# Reading the interface of a minibinder against UPF0102 protein A3H42_05020

The starting design was a 78-residue minibinder that laid the edge of its β-sheet against a strand of the bacterial UPF0102 protein A3H42_05020. Every structure and every effect on binding described here came from a predictive model, and none was measured.

Target sequence: MSSKWSANVKLCRNKIVGKMGEDMGAEYLKTNGFRVLERNFRTRFGEIDIVAQKGREYFFVEVKTRTQTDFGSSLESLPFFRINRLKKMALFYVQKKKIPDSFMHLSLLGIDGSGVQQQITFLPDIVE

Starting binder: PSEEEKKKVIEEIKKELEKKGYEVNIKEIPGEDPEDEDNGGILVHVKAKGKEMWDGFYFPIKNAMEDKEKVIEIILNQ

A model of the two together, with the target as the first chain:
Amino acid sequence: MSSKWSANVKLCRNKIVGKMGEDMGAEYLKTNGFRVLERNFRTRFGEIDIVAQKGREYFFVEVKTRTQTDFGSSLESLPFFRINRLKKMALFYVQKKKIPDSFMHLSLLGIDGSGVQQQITFLPDIVE
Amino acid sequence: PSEEEKKKVIEEIKKELEKKGYEVNIKEIPGEDPEDEDNGGILVHVKAKGKEMWDGFYFPIKNAMEDKEKVIEIILNQ
């Protein structure tokens, strides 16, 4: 059977590809009933890709993309230093915005696939 | 492809997935890099009955226009 689609994924050098991933992540969260509060929120520890809210719960979201050469889930491994940094950034955000008693989640949004299609997977709690 | 052609393909994809029992939301993600070929596409969100969360799939517009049946097949077989 001949394929109508190219599986070529030579596009990853581009800052627009990163923006597309964050755009896709934001749209996914909105479709799933989250309110997107921030994108690329800068802290002294780095940038939070997306801050989202659903009800009284806050989600501090890291967006990760994977290219064609690896069809595995973006959610299978996240180095401890990335988790720890996201935690520090989330605490900074909560303090700076004076957010009262709320549930905080450290989240990972993975975008996996090839140049022919990509799939979004969301892990709302990456700790525990 | 013209805007009318894109809209028609998007609506056909949506209708076929709805026939299979999904709730469907499709949004265009425009291509915008002047340094590369335009590679905008569609973000297809689907929710099966009984599920709490929507699943999301992105397809380059070129691929969706070329073979909309493959878009549907990929979503149904995931």

The binder's third strand paired backbone to backbone with the target, G56 with target I120 and Y58 with target Q118. Binder K27, L43, H45, M53 and W54 faced a helical surface formed by the target's M24, E27, Y28, T31 and N32. On the other side, binder F59, N63, E66, D67, K70 and I74 gathered around the target's K4, W5, V116 and Q117. Each mutant was made from the best design so far, called the template, and compared with it.

## 1. N39D

N39D was predicted to be neutral. The loop asparagine had only grazed target M20, and the aspartate found no lasting partner. The salt bridge between binder K27 and target E27 also disappeared, at no evident cost. The template stayed unchanged.

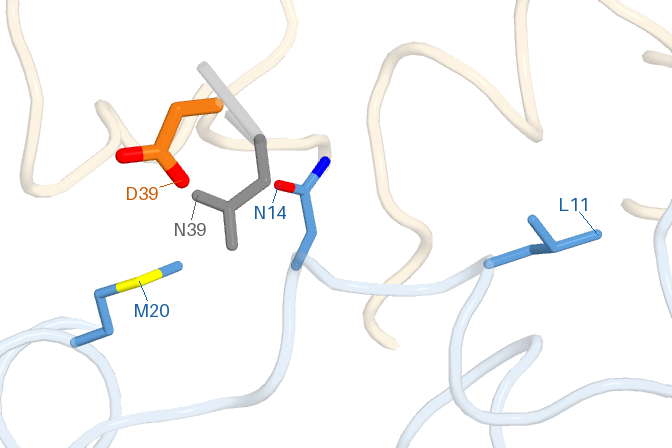
N39D near target L11, N14 and M20, with the old side chain in gray, the new one in orange and target residues in blue. Here and below, any dashes link polar atoms that lie close in one sampled model; the text follows the consensus of the predictions, so the two can differ.

## 2. D33N

Removing a loop charge with D33N was predicted to be harmless. Neither aspartate nor asparagine held a steady contact with the target, so there was apparently little to gain or lose. D33 was retained.

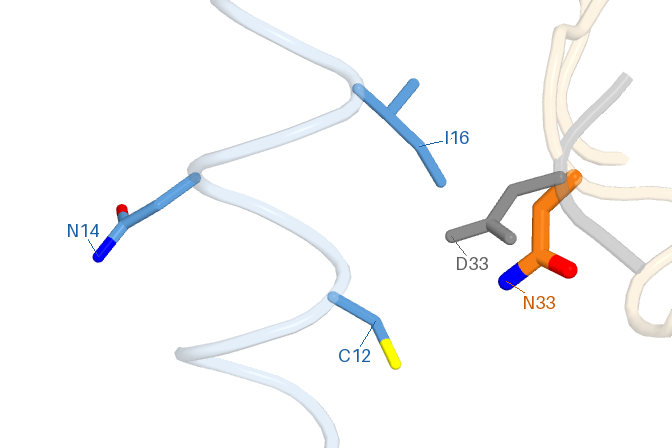
D33N with target C12, N14 and I16.

## 3. D67K

The charge reversal D67K was predicted to be severely deleterious and was discarded. The loop aspartate had rested against target W5, whereas the mutant could not be placed on the target with confidence. A lysine may have been unwelcome so near the target's own K4, but without a reliable pose that remained a guess.

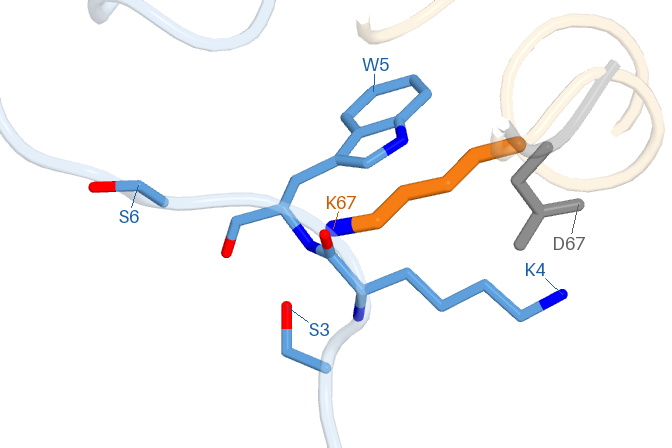
D67K, laid onto the earlier design's pose, beside target S3, K4, W5 and S6.

## 4. W54Y

W54Y was superior by the score and became the template. Like the tryptophan, the tyrosine lay against target T31 and N32 and hydrogen-bonded to N32 through its backbone, which now also bonded to target Y28.

The neighbors adjusted too. Binder N25 reached target T31, L43 reached target I120 and M53 reached target Y28, while binder K27, L43 and H45 lost their interactions with target E27. The smaller ring plausibly let this face settle more closely around Y28 and T31 while still covering the helix.

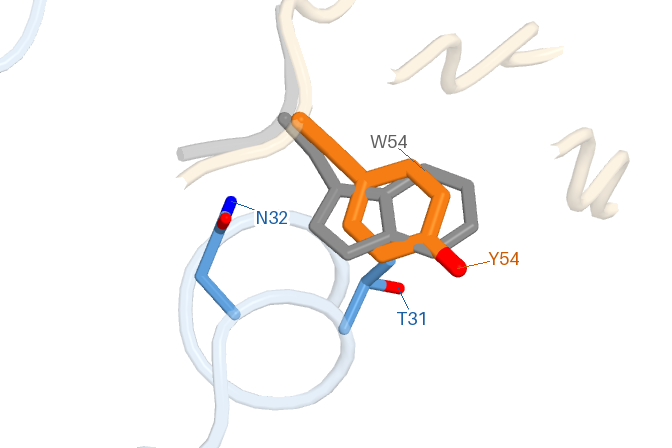
W54Y against target T31 and N32.

## 5. D55F

D55F, on the binder's third strand, was far inferior by the score. The aspartate had made only glancing contact with target Y28, yet the phenylalanine mutant had no trustworthy pose. So slight a contact did not explain the result, although a bulky ring may have crowded the strand pairing next door. D55 stayed.

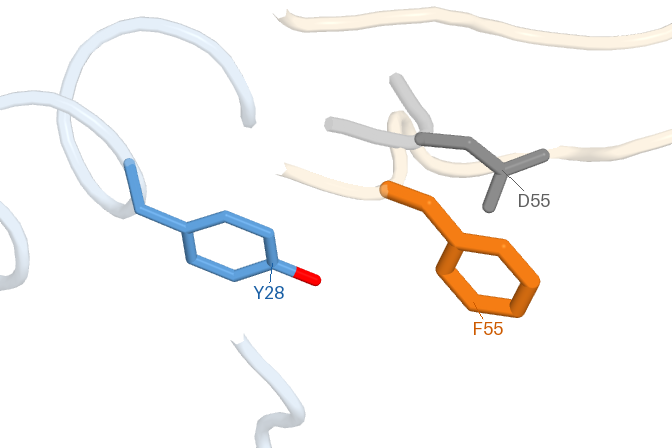
D55F beside target Y28.

## 6. Y58F

Y58F was predicted to be beneficial and was carried forward. The phenylalanine preserved the backbone hydrogen bond with target Q118 and the contacts with Q118 and M24, and it added target M20. Elsewhere, binder K27 came to rest on target E27, and binder I29 on target D23. Methionines offer a hydroxyl little to bond with, so a purely nonpolar ring probably suited this patch better.

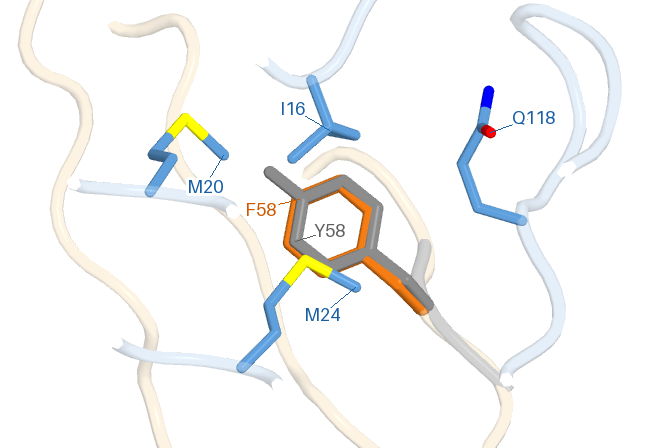
Y58F among target I16, M20, M24 and Q118, with the old binder laid onto the new pose.

## 7. H45L

The second-strand replacement H45L was predicted to be helpful, making W54Y/Y58F/H45L the template. The histidine had touched target E27, Y28 and T31 and hydrogen-bonded to T31. Leucine kept only the packing with Y28 and T31. Presumably a hydrophobic fit against the tyrosine ring and threonine methyl was worth more than a hydrogen bond that had to compete with water.

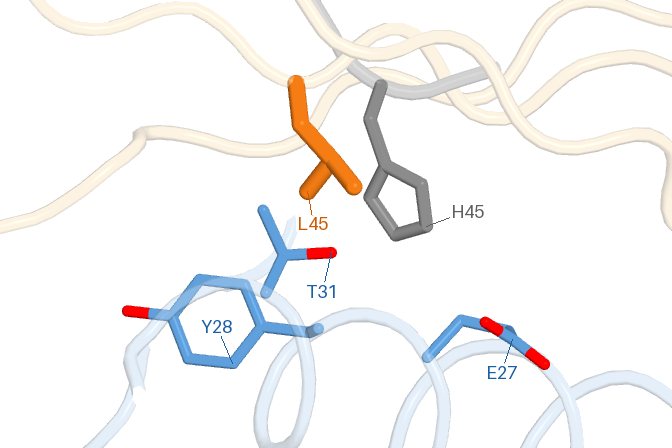
H45L facing target E27, Y28 and T31.

## 8. M53F

M53F proved inferior by the score and was dropped. The loop methionine had spanned target Y28 and N32. Phenylalanine kept N32 but exchanged Y28 for target F34. The flexible methionine seemed able to reach Y28 where a rigid ring could not, and the new aromatic neighbor did not make up the difference.

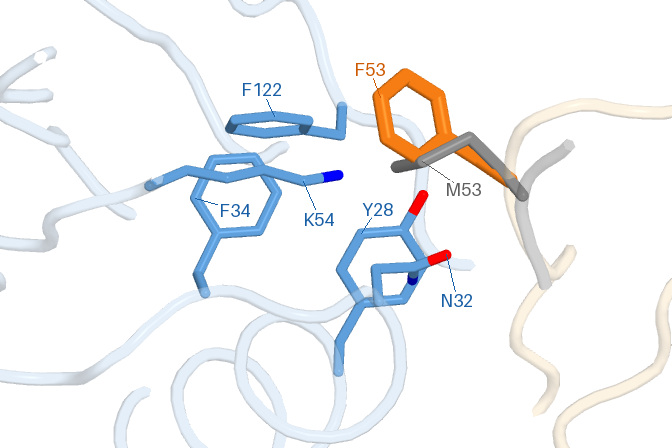
M53F with target Y28, N32, F34, K54 and F122.

## 9. E35S

E35S came out level with the template and was not kept. This loop position had no persistent target contact as glutamate or as serine, so its charge and length appeared to matter little.

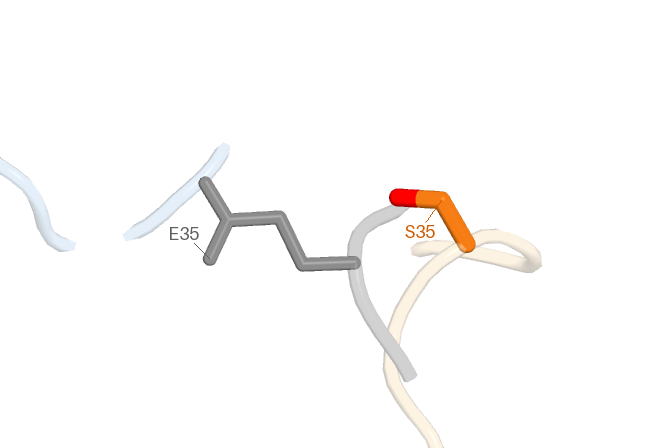
E35S, with the old binder laid onto the new pose and no target residue close enough to draw.

## 10. F57Y

Adding a hydroxyl with F57Y was predicted to be neutral. Both rings leaned on target Q119 from the third strand, and the hydroxyl found no new partner. Unlike position 58 beside it, this site seemed indifferent to the choice of ring. F57 remained.

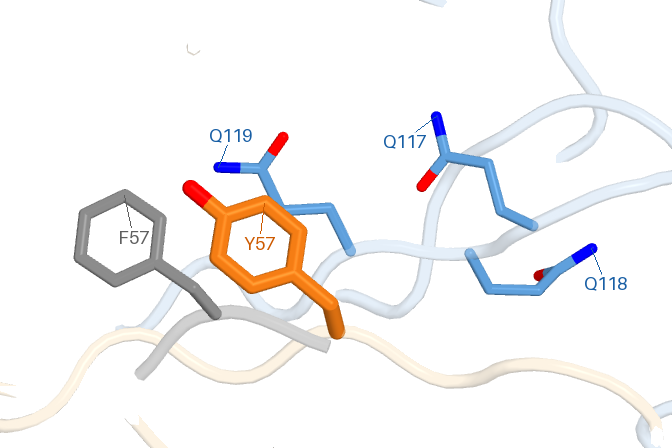
F57Y alongside target Q117, Q118 and Q119.

## 11. Y54S

Y54S was predicted to be very harmful and was rejected. Serine made backbone hydrogen bonds to target Y28 and N32 and a further bond to N32, but the ring's packing against T31 and N32 was gone. Binder M53 picked up target F34, and binder I29 lost target M20. The added polar bonds apparently could not stand in for the surface that the ring had covered.

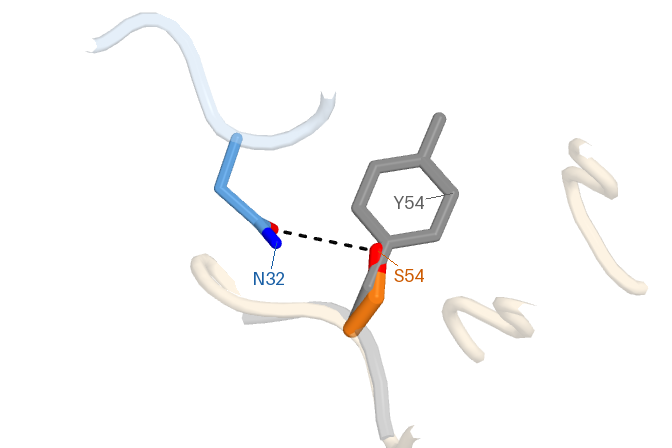
Y54S near target N32, with the old binder laid onto the new pose.

## 12. F57M

F57M made no appreciable difference to the score. Methionine lay against target Q119 just as phenylalanine and tyrosine had, suggesting that a sizeable side chain sufficed here, aromatic or not. The template kept its phenylalanine.

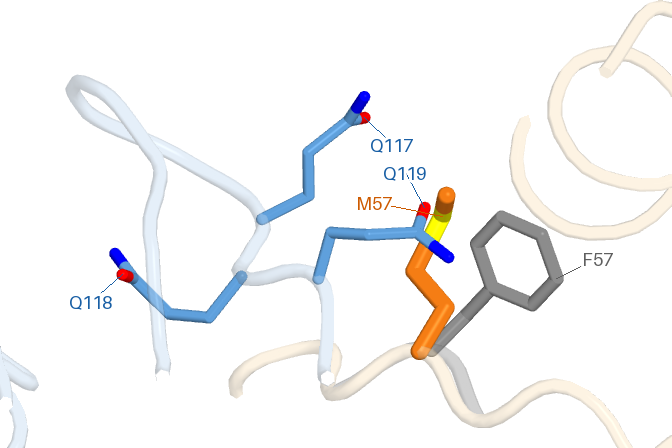
F57M beside target Q117, Q118 and Q119, with the old binder laid onto the new pose.

## 13. G56P

G56P was predicted to be strongly deleterious and went no further. Glycine had paired with the backbone of target I120. Proline, which has no amide hydrogen to donate, instead pressed against target Y28 and I120, and the binder shifted.

Binder F58 lost its backbone bond with target Q118, binder F57 left target Q119, and binder L43 left target I120. A new contact between binder E32 and target V17 was little compensation. The likeliest reading was that proline had unzipped the shared sheet.

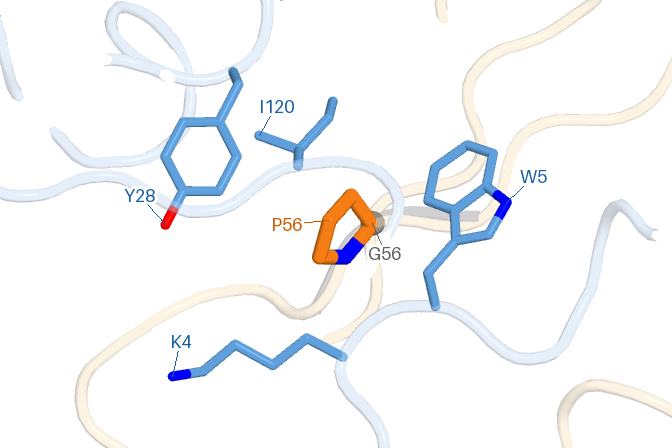
G56P with target K4, W5, Y28 and I120, the old binder laid onto the new pose.

## 14. K27I

On the first strand, K27I was predicted to be harmless. Isoleucine touched target E27 as the lysine had, while binder N25 traded its packing on target T31 for a hydrogen bond. The template's lysine was no longer forming a salt bridge, which may be why its charge was dispensable. The replacement was not adopted.

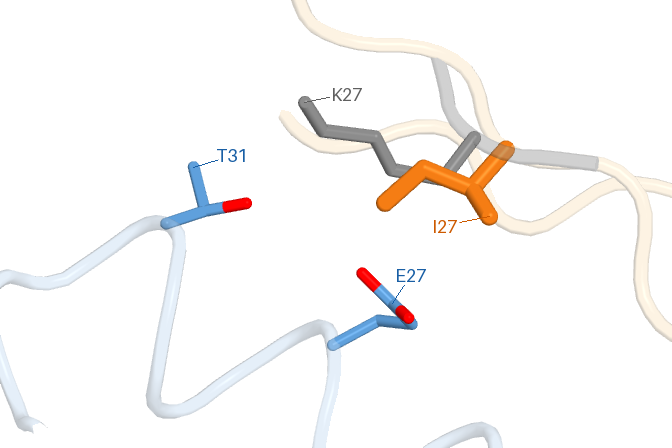
K27I near target E27 and T31.

## 15. Y54T

Y54T fell far below the template by the score. Threonine made a backbone hydrogen bond to target Y28 and a hydrogen bond to N32 but, like serine, did not reproduce the packing against T31 and N32. Both small residues reached Y28, so that bond alone was unlikely to explain tyrosine's advantage over tryptophan. The position appeared to need a ring, and Y54 stayed.

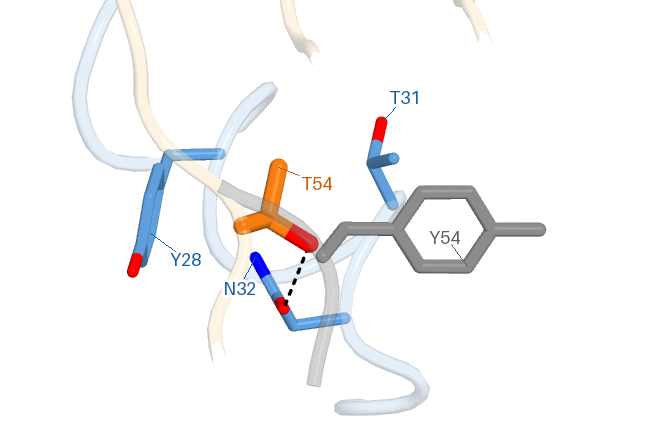
Y54T with target Y28, T31 and N32.

## 16. I74V

Shortening a third-helix side chain with I74V was predicted to be neutral. Valine still met target Q117. New contacts appeared between binder P60 and target C12 and between binder N63 and target V9, and binder E66 hydrogen-bonded to target S6. These brought no net predicted benefit, and I74 was retained.

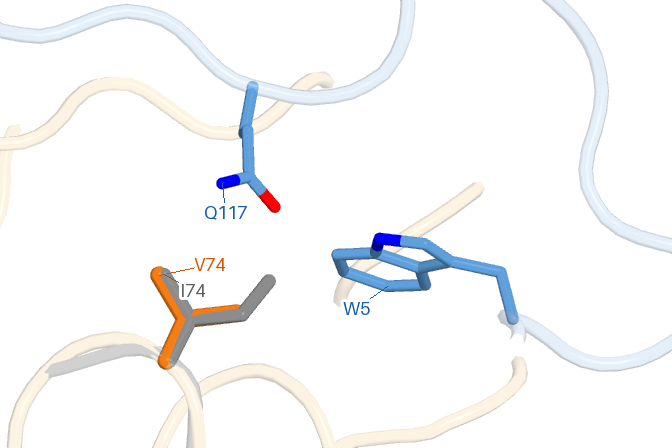
I74V near target W5 and Q117, with the old binder laid onto the new pose.

## 17. E52S

E52S was neither superior nor inferior by the score. The loop glutamate had merely brushed target N32, and serine made no regular contact. The glutamate had probably contributed little, and the template was left as it was.

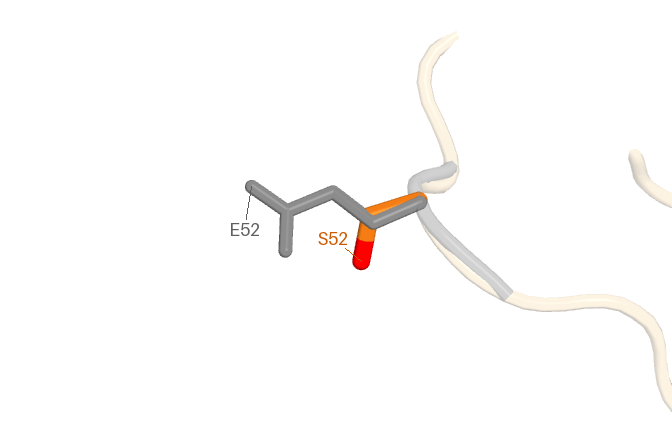
E52S, with the old binder laid onto the new pose and no target residue within drawing distance.

## 18. N25S

The mutant N25S was predicted to bind about as well as the template. Asparagine had rested on target T31, which the shorter serine scarcely reached. With binder L45 and Y54 also covering T31, this first-strand contact may have been redundant. N25 was kept.

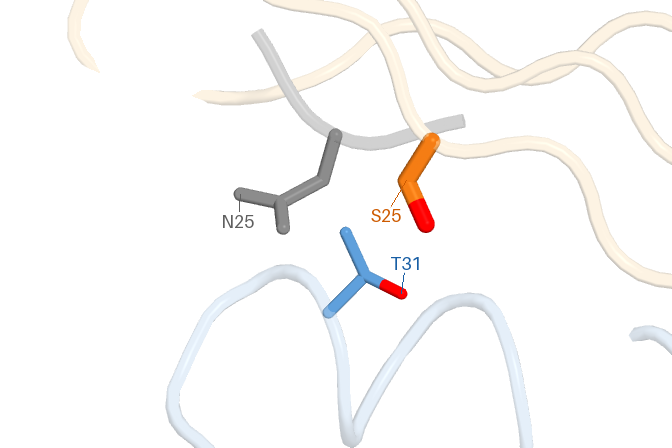
N25S beside target T31.

## 19. G31S

G31S was predicted to be neutral and was not taken up. Glycine and serine both only skimmed target M20, so the loop seemed to accommodate a small side chain without profiting from it.

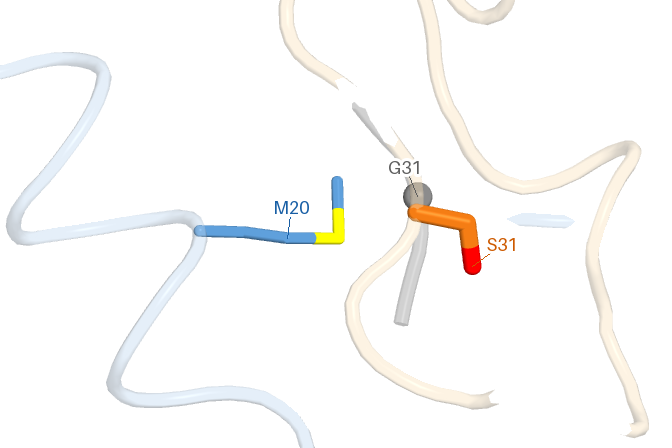
G31S near target M20.

## The final design and what the target wants

The best design was W54Y/Y58F/H45L. It was far superior to the starting design by the score, and its interface was predicted with confidence.

Final binder: PSEEEKKKVIEEIKKELEKKGYEVNIKEIPGEDPEDEDNGGILVLVKAKGKEMYDGFFFPIKNAMEDKEKVIEIILNQ

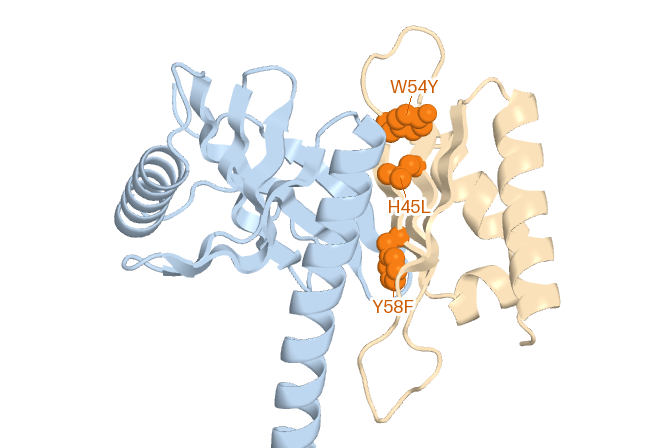
The whole final complex, with the target in pale blue, the binder in pale orange and the side chains that differ from the start as orange spheres.

The predictions favored a binder that extended the target's sheet and covered the adjoining helix with well-fitted, largely nonpolar side chains. The sheet pairing ran from binder G56 and F58 to target I120 and Q118, and binder N63 added a bond to the backbone of target V116. Position 58 did better with phenylalanine than tyrosine against target M20 and M24, a patch shared with binder I29 and L43. Position 45 preferred leucine to histidine against target Y28 and T31, and position 53 preferred methionine to phenylalanine beside Y28 and N32. Position 54 called for an aromatic ring over target T31 and N32, with tyrosine ahead of tryptophan.

The changes to avoid, by the same predictions, were proline at binder position 56, small polar residues at 54, phenylalanine at 53 or 55, and lysine at 67, although the effects at 55 and 67 lacked a reliable structural explanation. Binder positions 25, 27, 57 and 74 touched the target but tolerated the alternatives tried, as did the peripheral loop positions 31, 33, 35, 39 and 52. Overall, the modelled interface gained more from intact strand pairing and close packing around the target's M20, M24, Y28, T31 and N32 than from side-chain hydrogen bonds or a salt bridge to target E27.